# Side-chain changes in a nanobody against a YCII-related protein

The starting design was a 119-residue nanobody that sat across a loop and a helical stretch of its target, a YCII-related domain-containing protein from Actinomycetota. All structures and binding effects here were computed, and none was measured.

Target sequence: MHYVLTLHYRDGEGPEMGTPEFEAEMKVWNALNDEMKAAGVIVGVGGLSPETATTLRTRGGEEIVTDGPFAETKEILFSLYVIDVEDLDAALAWARRMPATEYGSVQIHASSYGFQTA

Starting nanobody: QVQLQESGGGLVQAGGSLRLSCAASGFTSRPSMEGWYRQAPGKEREFVAAIRVDGRTNYADSVKGRFTISRDNAKNTVYLQMNSLKPEDTAVYYCAAFGYEGIRWIIYWGQGTQVTVSS

Here is the predicted structure of the unmutated complex.
């Protein structure tokens, strides 16, 4: 079953370049990602540029384009994973190892249809 | 291939200023963080300054208030404005970019540019 993991950081938190925490975190992410790939669970992974968010809406027949996320939040989406695992408990097992849980959150959604290319 | 090309290094008197540039090419997407490190002879490479994709900046304590990092997104170029230079700032300055290749975090390094601050 495919699960979508959305990764967020609390505004002003997360590792900063030039700190020991940044170097250690890069190693943790790379080791985890290597392990996930070796286990065959990675369907896709991507980083996002949060400052580039653009929101498109239609209201009363009018197209509205605004800069920024659809809602102002204290936790900022910066990455997503799509993984193929047996169940939610398996998805949680991988998510618990993600450094993002310390300075933000990892939200998990099950996908009923999986991911396809057109 | 990803390439980082530094320029703007040279010889300057103490109290003077220099502006370093780092032109990036070959990225498929903008790096997550870009920055500057420096290495003096016989010392380990040390962090100087960084700029995140969200515009946040971070500086080593030894350069705060004197150095400013900035980015020109249109030119895909990162700058380090160095003011009130001291002999202790003498080093090879390396541009660094942090991004992804596949699922791995990758650090790309420039070749370095020499900065020499005379007393």
């Amino acid at each position: 079953m495919h699960y979508v993991l959305t990764l967020h950081y609390r505004d002003g938190e997360g590792p900063e370049m030039g700190t020991p925490e940044f170097e250690a975190e890069m190693k943790v992410w790379n080791a985890l990602n290597d392990e996930m790939k070796a286990a065959g669970v990675i369907v896709g992974v991507g980083g996002l540029s949060p400052e580039t968010a653009t929101t498109l809406r239609t209201r009363g027949g009018e197209e509205i384009v605004t800069d920024g996320p659809f809602a102002e939040t204290k936790e900022i989406l910066f990455s997503l994973y799509v993984i193929d695992v047996e169940d939610l408990d398996a998805a949680l097992a991988w998510a618990r190892r993600m450094p993002a849980t310390e300075y933000g959150s990892v939200q998990i959604h099950a996908s009923s249809y999986g991911f396809q290319t057109a | 291939q990803v390439q980082l090309q530094e320029s703007g290094g040279g010889l300057v008197q103490a109290g003077g200023s220099l502006r370093l540039s780092c032109a990036a090419s070959g990225f498929t997407s903008r790096p997550s963080m870009e920055g500057w490190y420096r290495q003096a002879p016989g010392k380990e490479r040390e962090f100087v300054a960084a700029i995140r994709v969200d515009g946040r900046t971070n500086y080593a304590d030894s350069v705060k208030g004197r150095f400013t990092i900035s980015r020109d997104n249109a030119k895909n170029t990162v700058y380090l404005q160095m003011n009130s230079l001291k002999p202790e700032d003498t080093a090879v300055y390396y541009c660094a970019a942090f991004g992804y290749e596949g699922i791995r975090w990758i650090i790309y390094w420039g070749q370095g540019t020499q900065v020499t601050v005379s007393s």

With each chain numbered sequentially, the binder's Met33, Tyr37, Phe47, Ala50, Asn58 and Phe98 gathered around Met17 in the target loop. CDR3 ran along the helical surface from target Phe22 to Lys37 and reached Val45 on a strand. Each mutant was compared with the parent sequence, the best design up to that point.

## 1. Arg52 to Lys

Binder Arg52, in CDR2, only grazed target Tyr9, Glu13 and Glu16. Once Lys was introduced, predicted binding became neither tighter nor weaker, and the parent sequence stayed. Lys made no steady contact, suggesting that neither long, positive side chain contributed much.

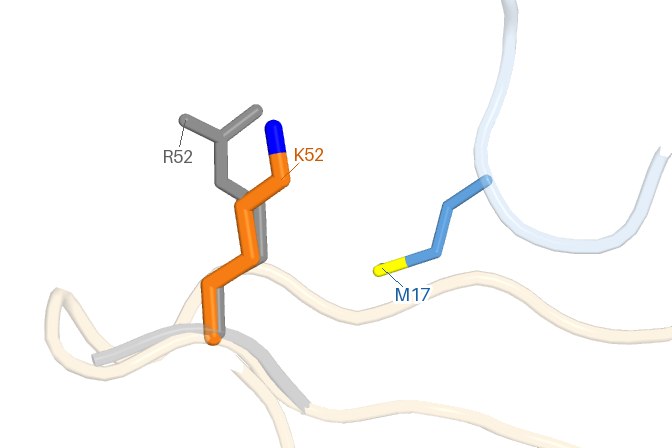
Arg52 to Lys near target Met17, with the old side chain gray, the new one orange and target residues blue. Dashes in these pictures mark polar contacts in a single prediction; a bond that most other predictions lack is treated as absent in the text.

## 2. Val53 to Tyr and Asn58 to Phe

In CDR2, Val53 rested against target Glu51, and Asn58 hydrogen-bonded to the backbone of target Met17. The double mutant's predicted affinity decreased, and it was dropped. It could not be placed reliably on the target, so contacts offered no explanation, although Phe cannot make the Asn side chain's hydrogen bond.

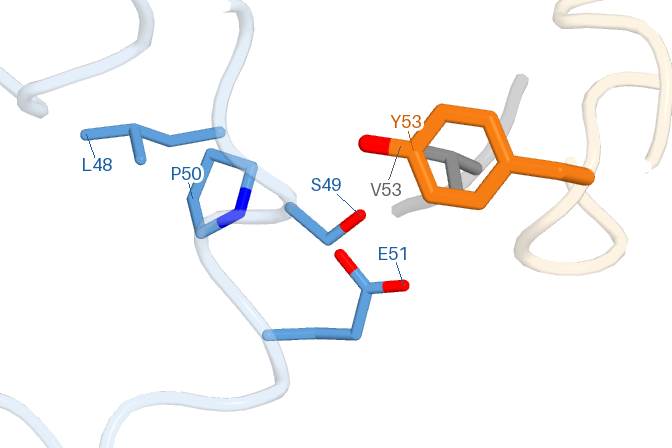
Val53 to Tyr, with target Leu48, Ser49, Pro50 and Glu51.

## 3. Met33 to Phe and Ile103 to Val

Met33 in CDR1 lay against target Met17 and Phe22, while Ile103 in CDR3 touched target Asn33, Lys37 and Val45. With Phe and Val swapped in, the nanobody was predicted to bind much like the parent sequence, which was retained. Phe kept both partners, whereas the shorter Val no longer reached Lys37.

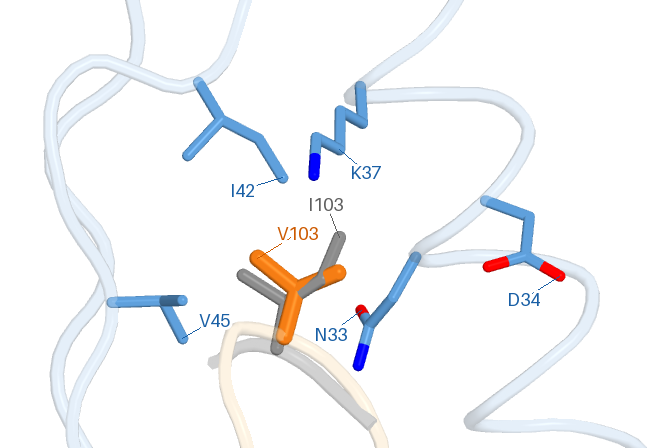
Ile103 to Val, with target Asn33, Asp34, Lys37, Ile42 and Val45.

## 4. Gly102 to Asp

Gly102 in CDR3 had no steady target contact. Swapping in Asp left the nanobody a stronger predicted binder, and the mutation was carried forward. Asp brushed target Lys37, and binder Tyr100 gained a hydrogen bond to target Asn33. Charge attraction or a less flexible loop may have helped.

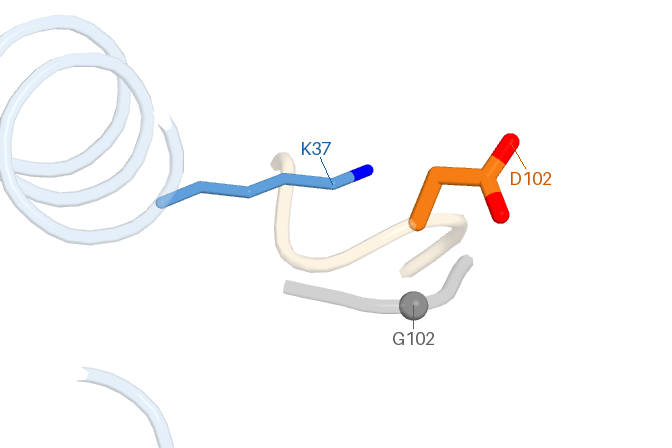
Gly102 to Asp, with target Lys37.

## 5. Arg52 to Trp and Arg104 to Asn

Binder Arg52 grazed target Tyr9, while Arg104 in CDR3 leaned on target Asn30 and formed a salt bridge with Asp34. Per the model, the two mutations probably left recognition intact, and neither was kept.

Trp met target Met17, and Asn hydrogen-bonded to target Asn33 and Asp34. Losses elsewhere, including binder Asn58's hydrogen bond, may have offset these gains.

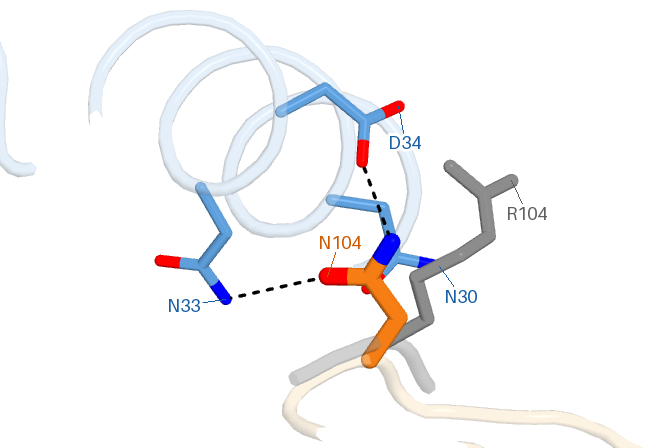
Arg104 to Asn, with target Asn30, Asn33 and Asp34.

## 6. Arg52 to Thr

Binder Arg52, still just skimming target Tyr9, was changed to Thr. The mutant's computed grip tightened greatly, and it became the parent sequence.

Thr settled against target Met17. In the framework, Tyr37 gained a hydrogen bond to the backbone of target Gly18, and Phe47 traded target Met17 for Thr19. A compact side chain probably let the target loop seat better, outweighing a few lost contacts.

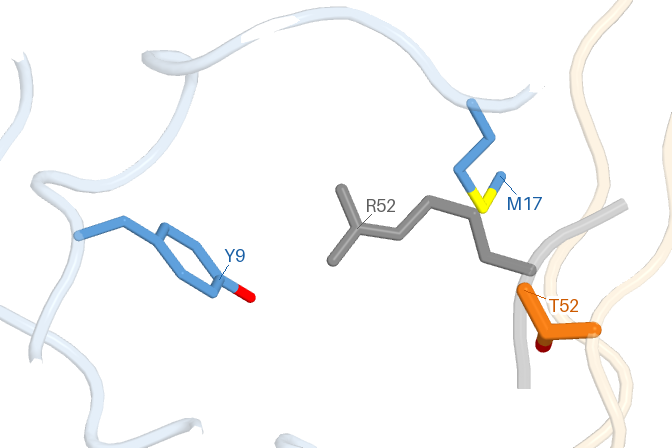
Arg52 to Thr, with target Tyr9 and Met17.

## 7. Ile103 to Ser

Binder Ile103 now nestled among target Asn33, Lys37, Ile42 and Val45, its backbone hydrogen-bonded to Asn33. Once Ser was introduced, predicted binding became far weaker, so Ile stayed. Only the backbone bond survived at this position, and framework contacts with target Gly18 and Thr19 also went. Ser was probably too small and polar for this largely hydrophobic patch.

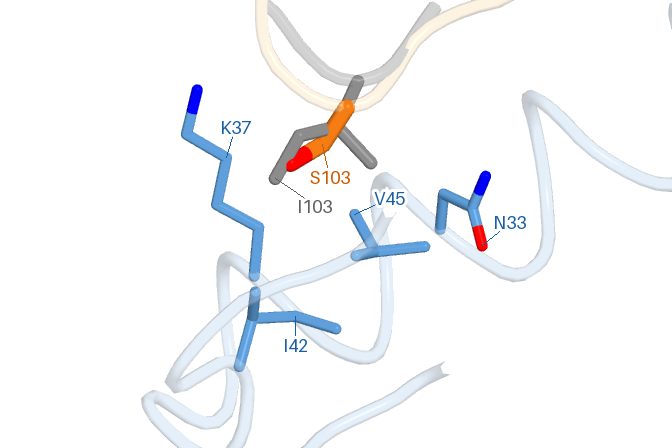
Ile103 to Ser, with target Asn33, Lys37, Ile42 and Val45.

## 8. Ile103 to Met

Binder Ile103, on that same patch, was replaced by Met. The mutant's predicted affinity was maintained, and the parent sequence was unchanged. Met reproduced all of Ile's contacts, suggesting that nonpolar bulk mattered more than exact shape.

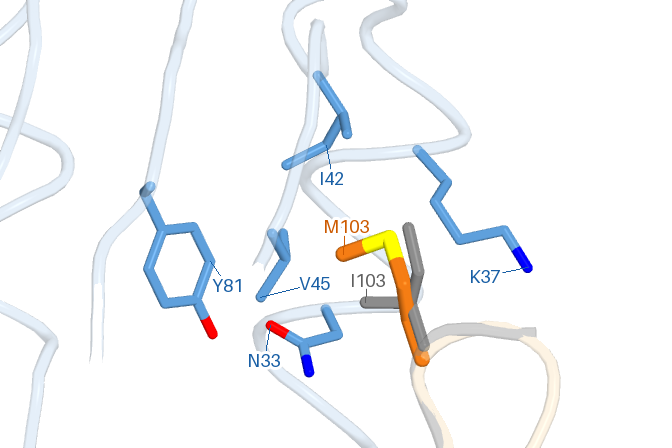
Ile103 to Met, with target Asn33, Lys37, Ile42, Val45 and Tyr81.

## 9. Ile107 to Arg

Ile107 in CDR3 rested on the target's helical Glu23 and Met26. With Arg swapped in, the nanobody ended up a much weaker predicted binder and was set aside.

Arg formed a salt bridge with Glu23 but gave up Met26, and framework contacts with target Gly18 and Thr19 disappeared. The ion pair apparently could not repay the lost packing.

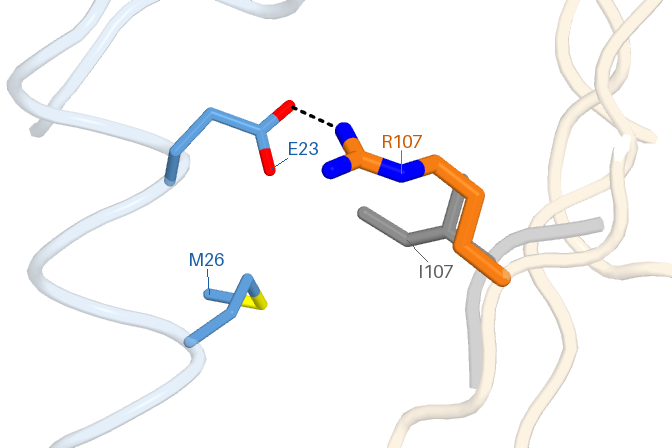
Ile107 to Arg, with target Glu23 and Met26.

## 10. Ile103 to Val

Binder Ile103, touching target Asn33, Lys37, Ile42 and Val45, was now shortened with no accompanying mutation. Swapping in Val left predicted binding about equally good, and Ile was retained. Val lost only Ile42, so a smaller hydrophobic residue seemed sufficient.

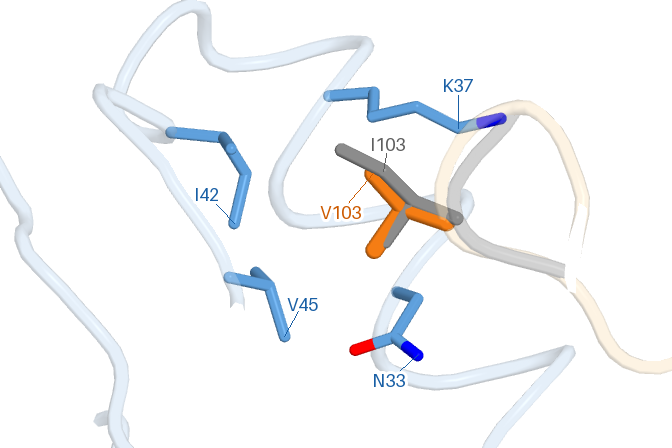
Ile103 to Val, with target Asn33, Lys37, Ile42 and Val45.

## 11. Asp102 to Trp

By now, binder Asp102 held target Lys37 through a salt bridge and a backbone hydrogen bond. Per the model, Trp probably impaired recognition severely, and it was not kept. It merely brushed Lys37, with both interactions gone, supporting the idea that the negative charge mattered here.

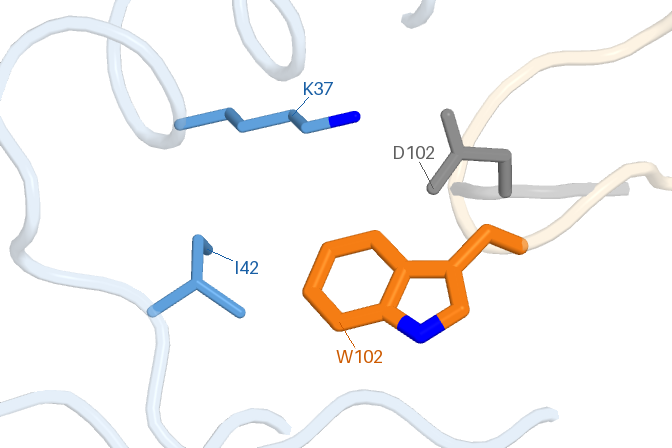
Asp102 to Trp, with target Lys37 and Ile42.

## 12. Thr52 to Trp

Binder Thr52 sat against target Met17. With Trp in its place, the modelled grip loosened, so Thr stayed. Trp also touched Met17, but binder Asn58 no longer packed there, and binder Phe47 lost target Thr19. The large ring may have kept the loop from seating closely.

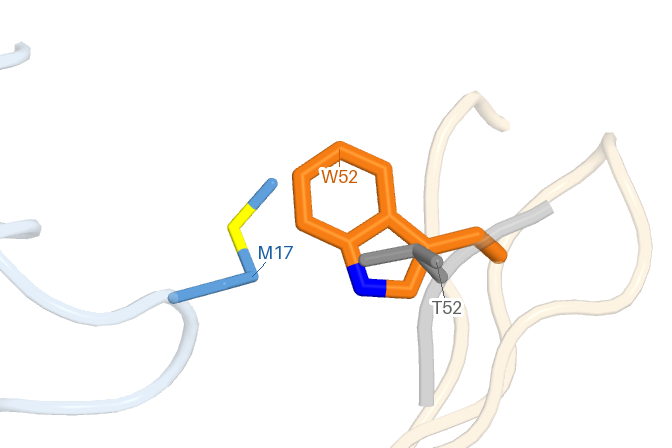
Thr52 to Trp, with target Met17.

## 13. Ala50 to Ser

Ala50 in CDR2 lightly touched target Met17 and Gly18. Once Ser was introduced, the nanobody became a far weaker predicted binder, and Ala was retained.

Ser still grazed Met17, but binder Asn58 lost both its hydrogen bond and its packing there, and binder Phe47 lost target Thr19. A hydroxyl was plausibly hard to accommodate in this snug, nonpolar spot.

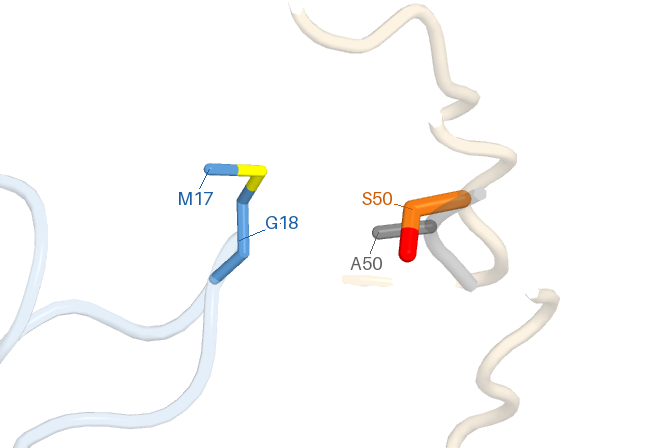
Ala50 to Ser, with target Met17 and Gly18.

## 14. Met33 to Phe and Tyr100 to Phe

Binder Met33 contacted target Met17 and Phe22, while Tyr100 in CDR3 skimmed target Asn33 and Val45. The double mutant's predicted affinity increased, and both mutations were carried forward.

Phe33 added target Gly18 to its partners, Phe100 settled onto Val45, and binder Trp105 took over from Phe98 against target Phe22. Better nonpolar packing was a likely cause, but neither mutation was tested alone.

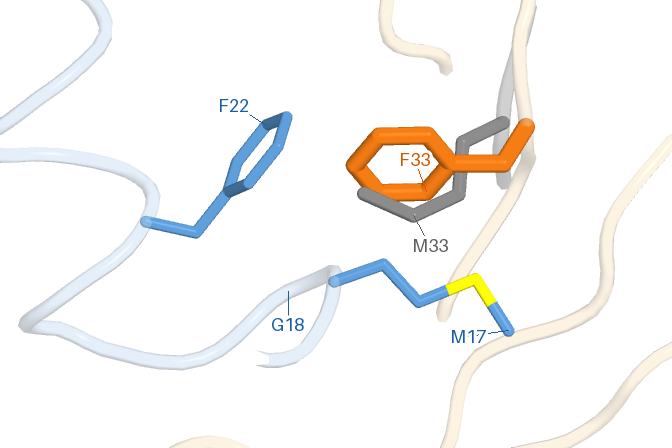
Met33 to Phe, with target Met17, Gly18 and Phe22.

## 15. Thr57 to Asp and Asn58 to Asp

In CDR2, Thr57 grazed target Met17, while Asn58 lay against it and hydrogen-bonded to its backbone. With two Asp residues swapped in, predicted binding ended up weaker, and the pair was dropped.

Asp57 made no steady contact, and Asp58 lost the hydrogen bond and sat near target Glu16. That loss and repulsion between like charges may both have contributed.

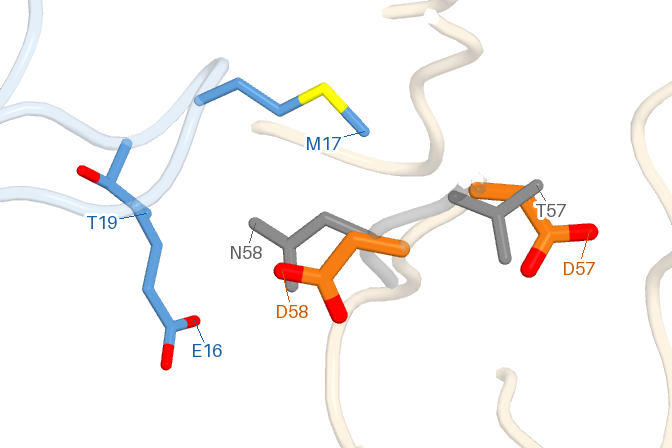
Thr57 to Asp and Asn58 to Asp, with target Glu16, Met17 and Thr19.

## 16. Arg104 to Tyr and Trp105 to Tyr

Binder Arg104 touched target Asn30 and paired with Asp34. Its neighbor Trp105 covered target Phe22 and Met26 and made a backbone hydrogen bond to Asn30. Swapping in two Tyr residues left a weaker predicted binder, and neither was kept.

Tyr104 replaced the salt bridge with a hydrogen bond, while Tyr105 lost Phe22 and gained target Trp29. Either change could have been responsible.

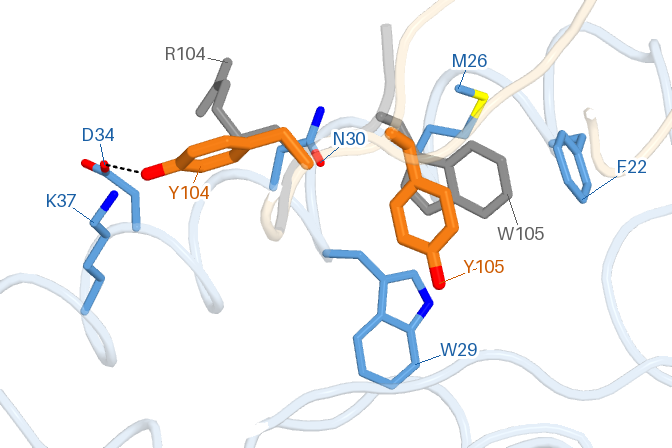
Arg104 to Tyr and Trp105 to Tyr, with target Phe22, Met26, Trp29, Asn30, Asp34 and Lys37.

## 17. Arg104 to Asn

Binder Arg104, the salt-bridge partner of target Asp34, was now changed alone. Per the model, Asn probably impaired recognition, so Arg stayed.

Asn hydrogen-bonded to target Asn30 and Asp34, but binder Ile103 lost target Ile42 and Val45, and binder Asp102 lost its backbone bond to target Lys37. Arg may have helped anchor CDR3 in this parent sequence. In mutant 5, the accompanying Trp52 could have masked such a cost.

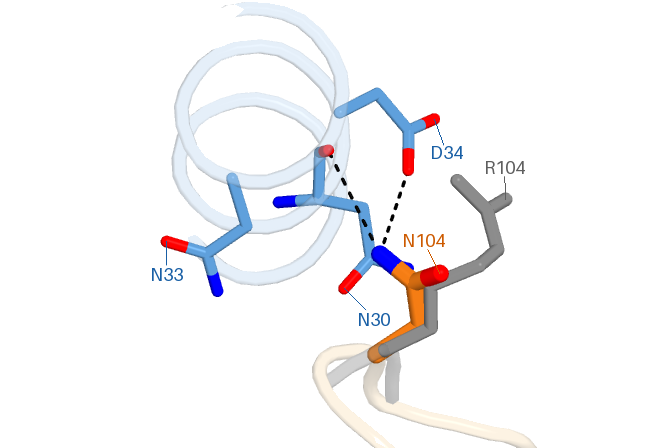
Arg104 to Asn, with target Asn30, Asn33 and Asp34.

## 18. Arg56 to Val

Arg56 in CDR2 made glancing contact with target Met17, Pro50 and Glu51. The Val mutant's computed grip neither tightened nor loosened, and the parent sequence stood. Val rested on Glu51, a contact that seemed peripheral.

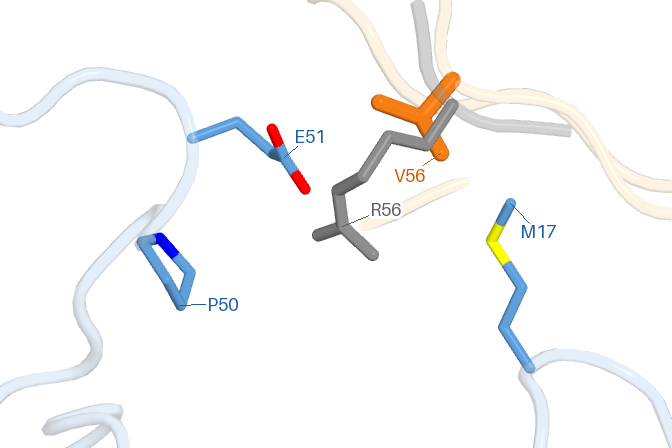
Arg56 to Val, with target Met17, Pro50 and Glu51.

## The best design and what the target wants

Mutant 14 was the best overall and was predicted to bind far better than the start. It carried Met33 to Phe, Arg52 to Thr, Tyr100 to Phe and Gly102 to Asp.

Final nanobody: QVQLQESGGGLVQAGGSLRLSCAASGFTSRPSFEGWYRQAPGKEREFVAAITVDGRTNYADSVKGRFTISRDNAKNTVYLQMNSLKPEDTAVYYCAAFGFEDIRWIIYWGQGTQVTVSS

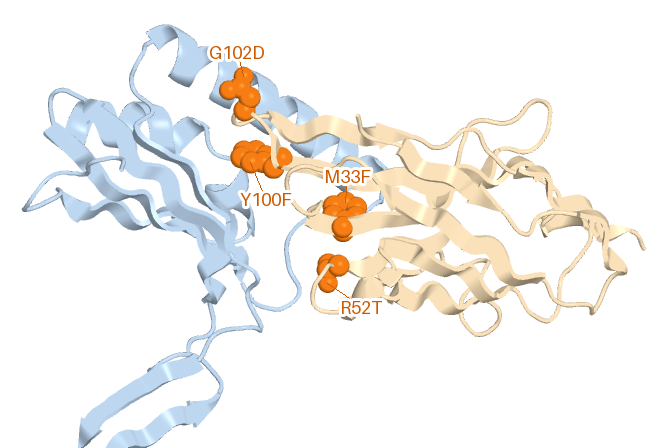
The final complex, with the target pale blue, the binder pale orange and side chains that differ from the start as orange spheres.

The predictions favored a close-fitting cradle for the target loop from Met17 to Thr19. The binder supplied aromatics at 33, 37 and 47, small Ala at 50, compact Thr at 52 and hydrogen-bonding Asn at 58.

Along CDR3, they favored nonpolar cover: Phe98, Trp105 and Ile107 over the target's Phe22 and Met26 surface, and Phe100 with Ile, Met or Val at 103 against target Val45. They also favored complementary charges, with binder Asp102 facing target Lys37 and binder Arg104 facing target Asp34.

The largest predicted penalties came from Ser at binder position 50 or 103, Arg at 107 and Trp at 102. The predictions also argued against bulky residues at 52, paired acids at 57 and 58, and giving up the salt bridge at 104.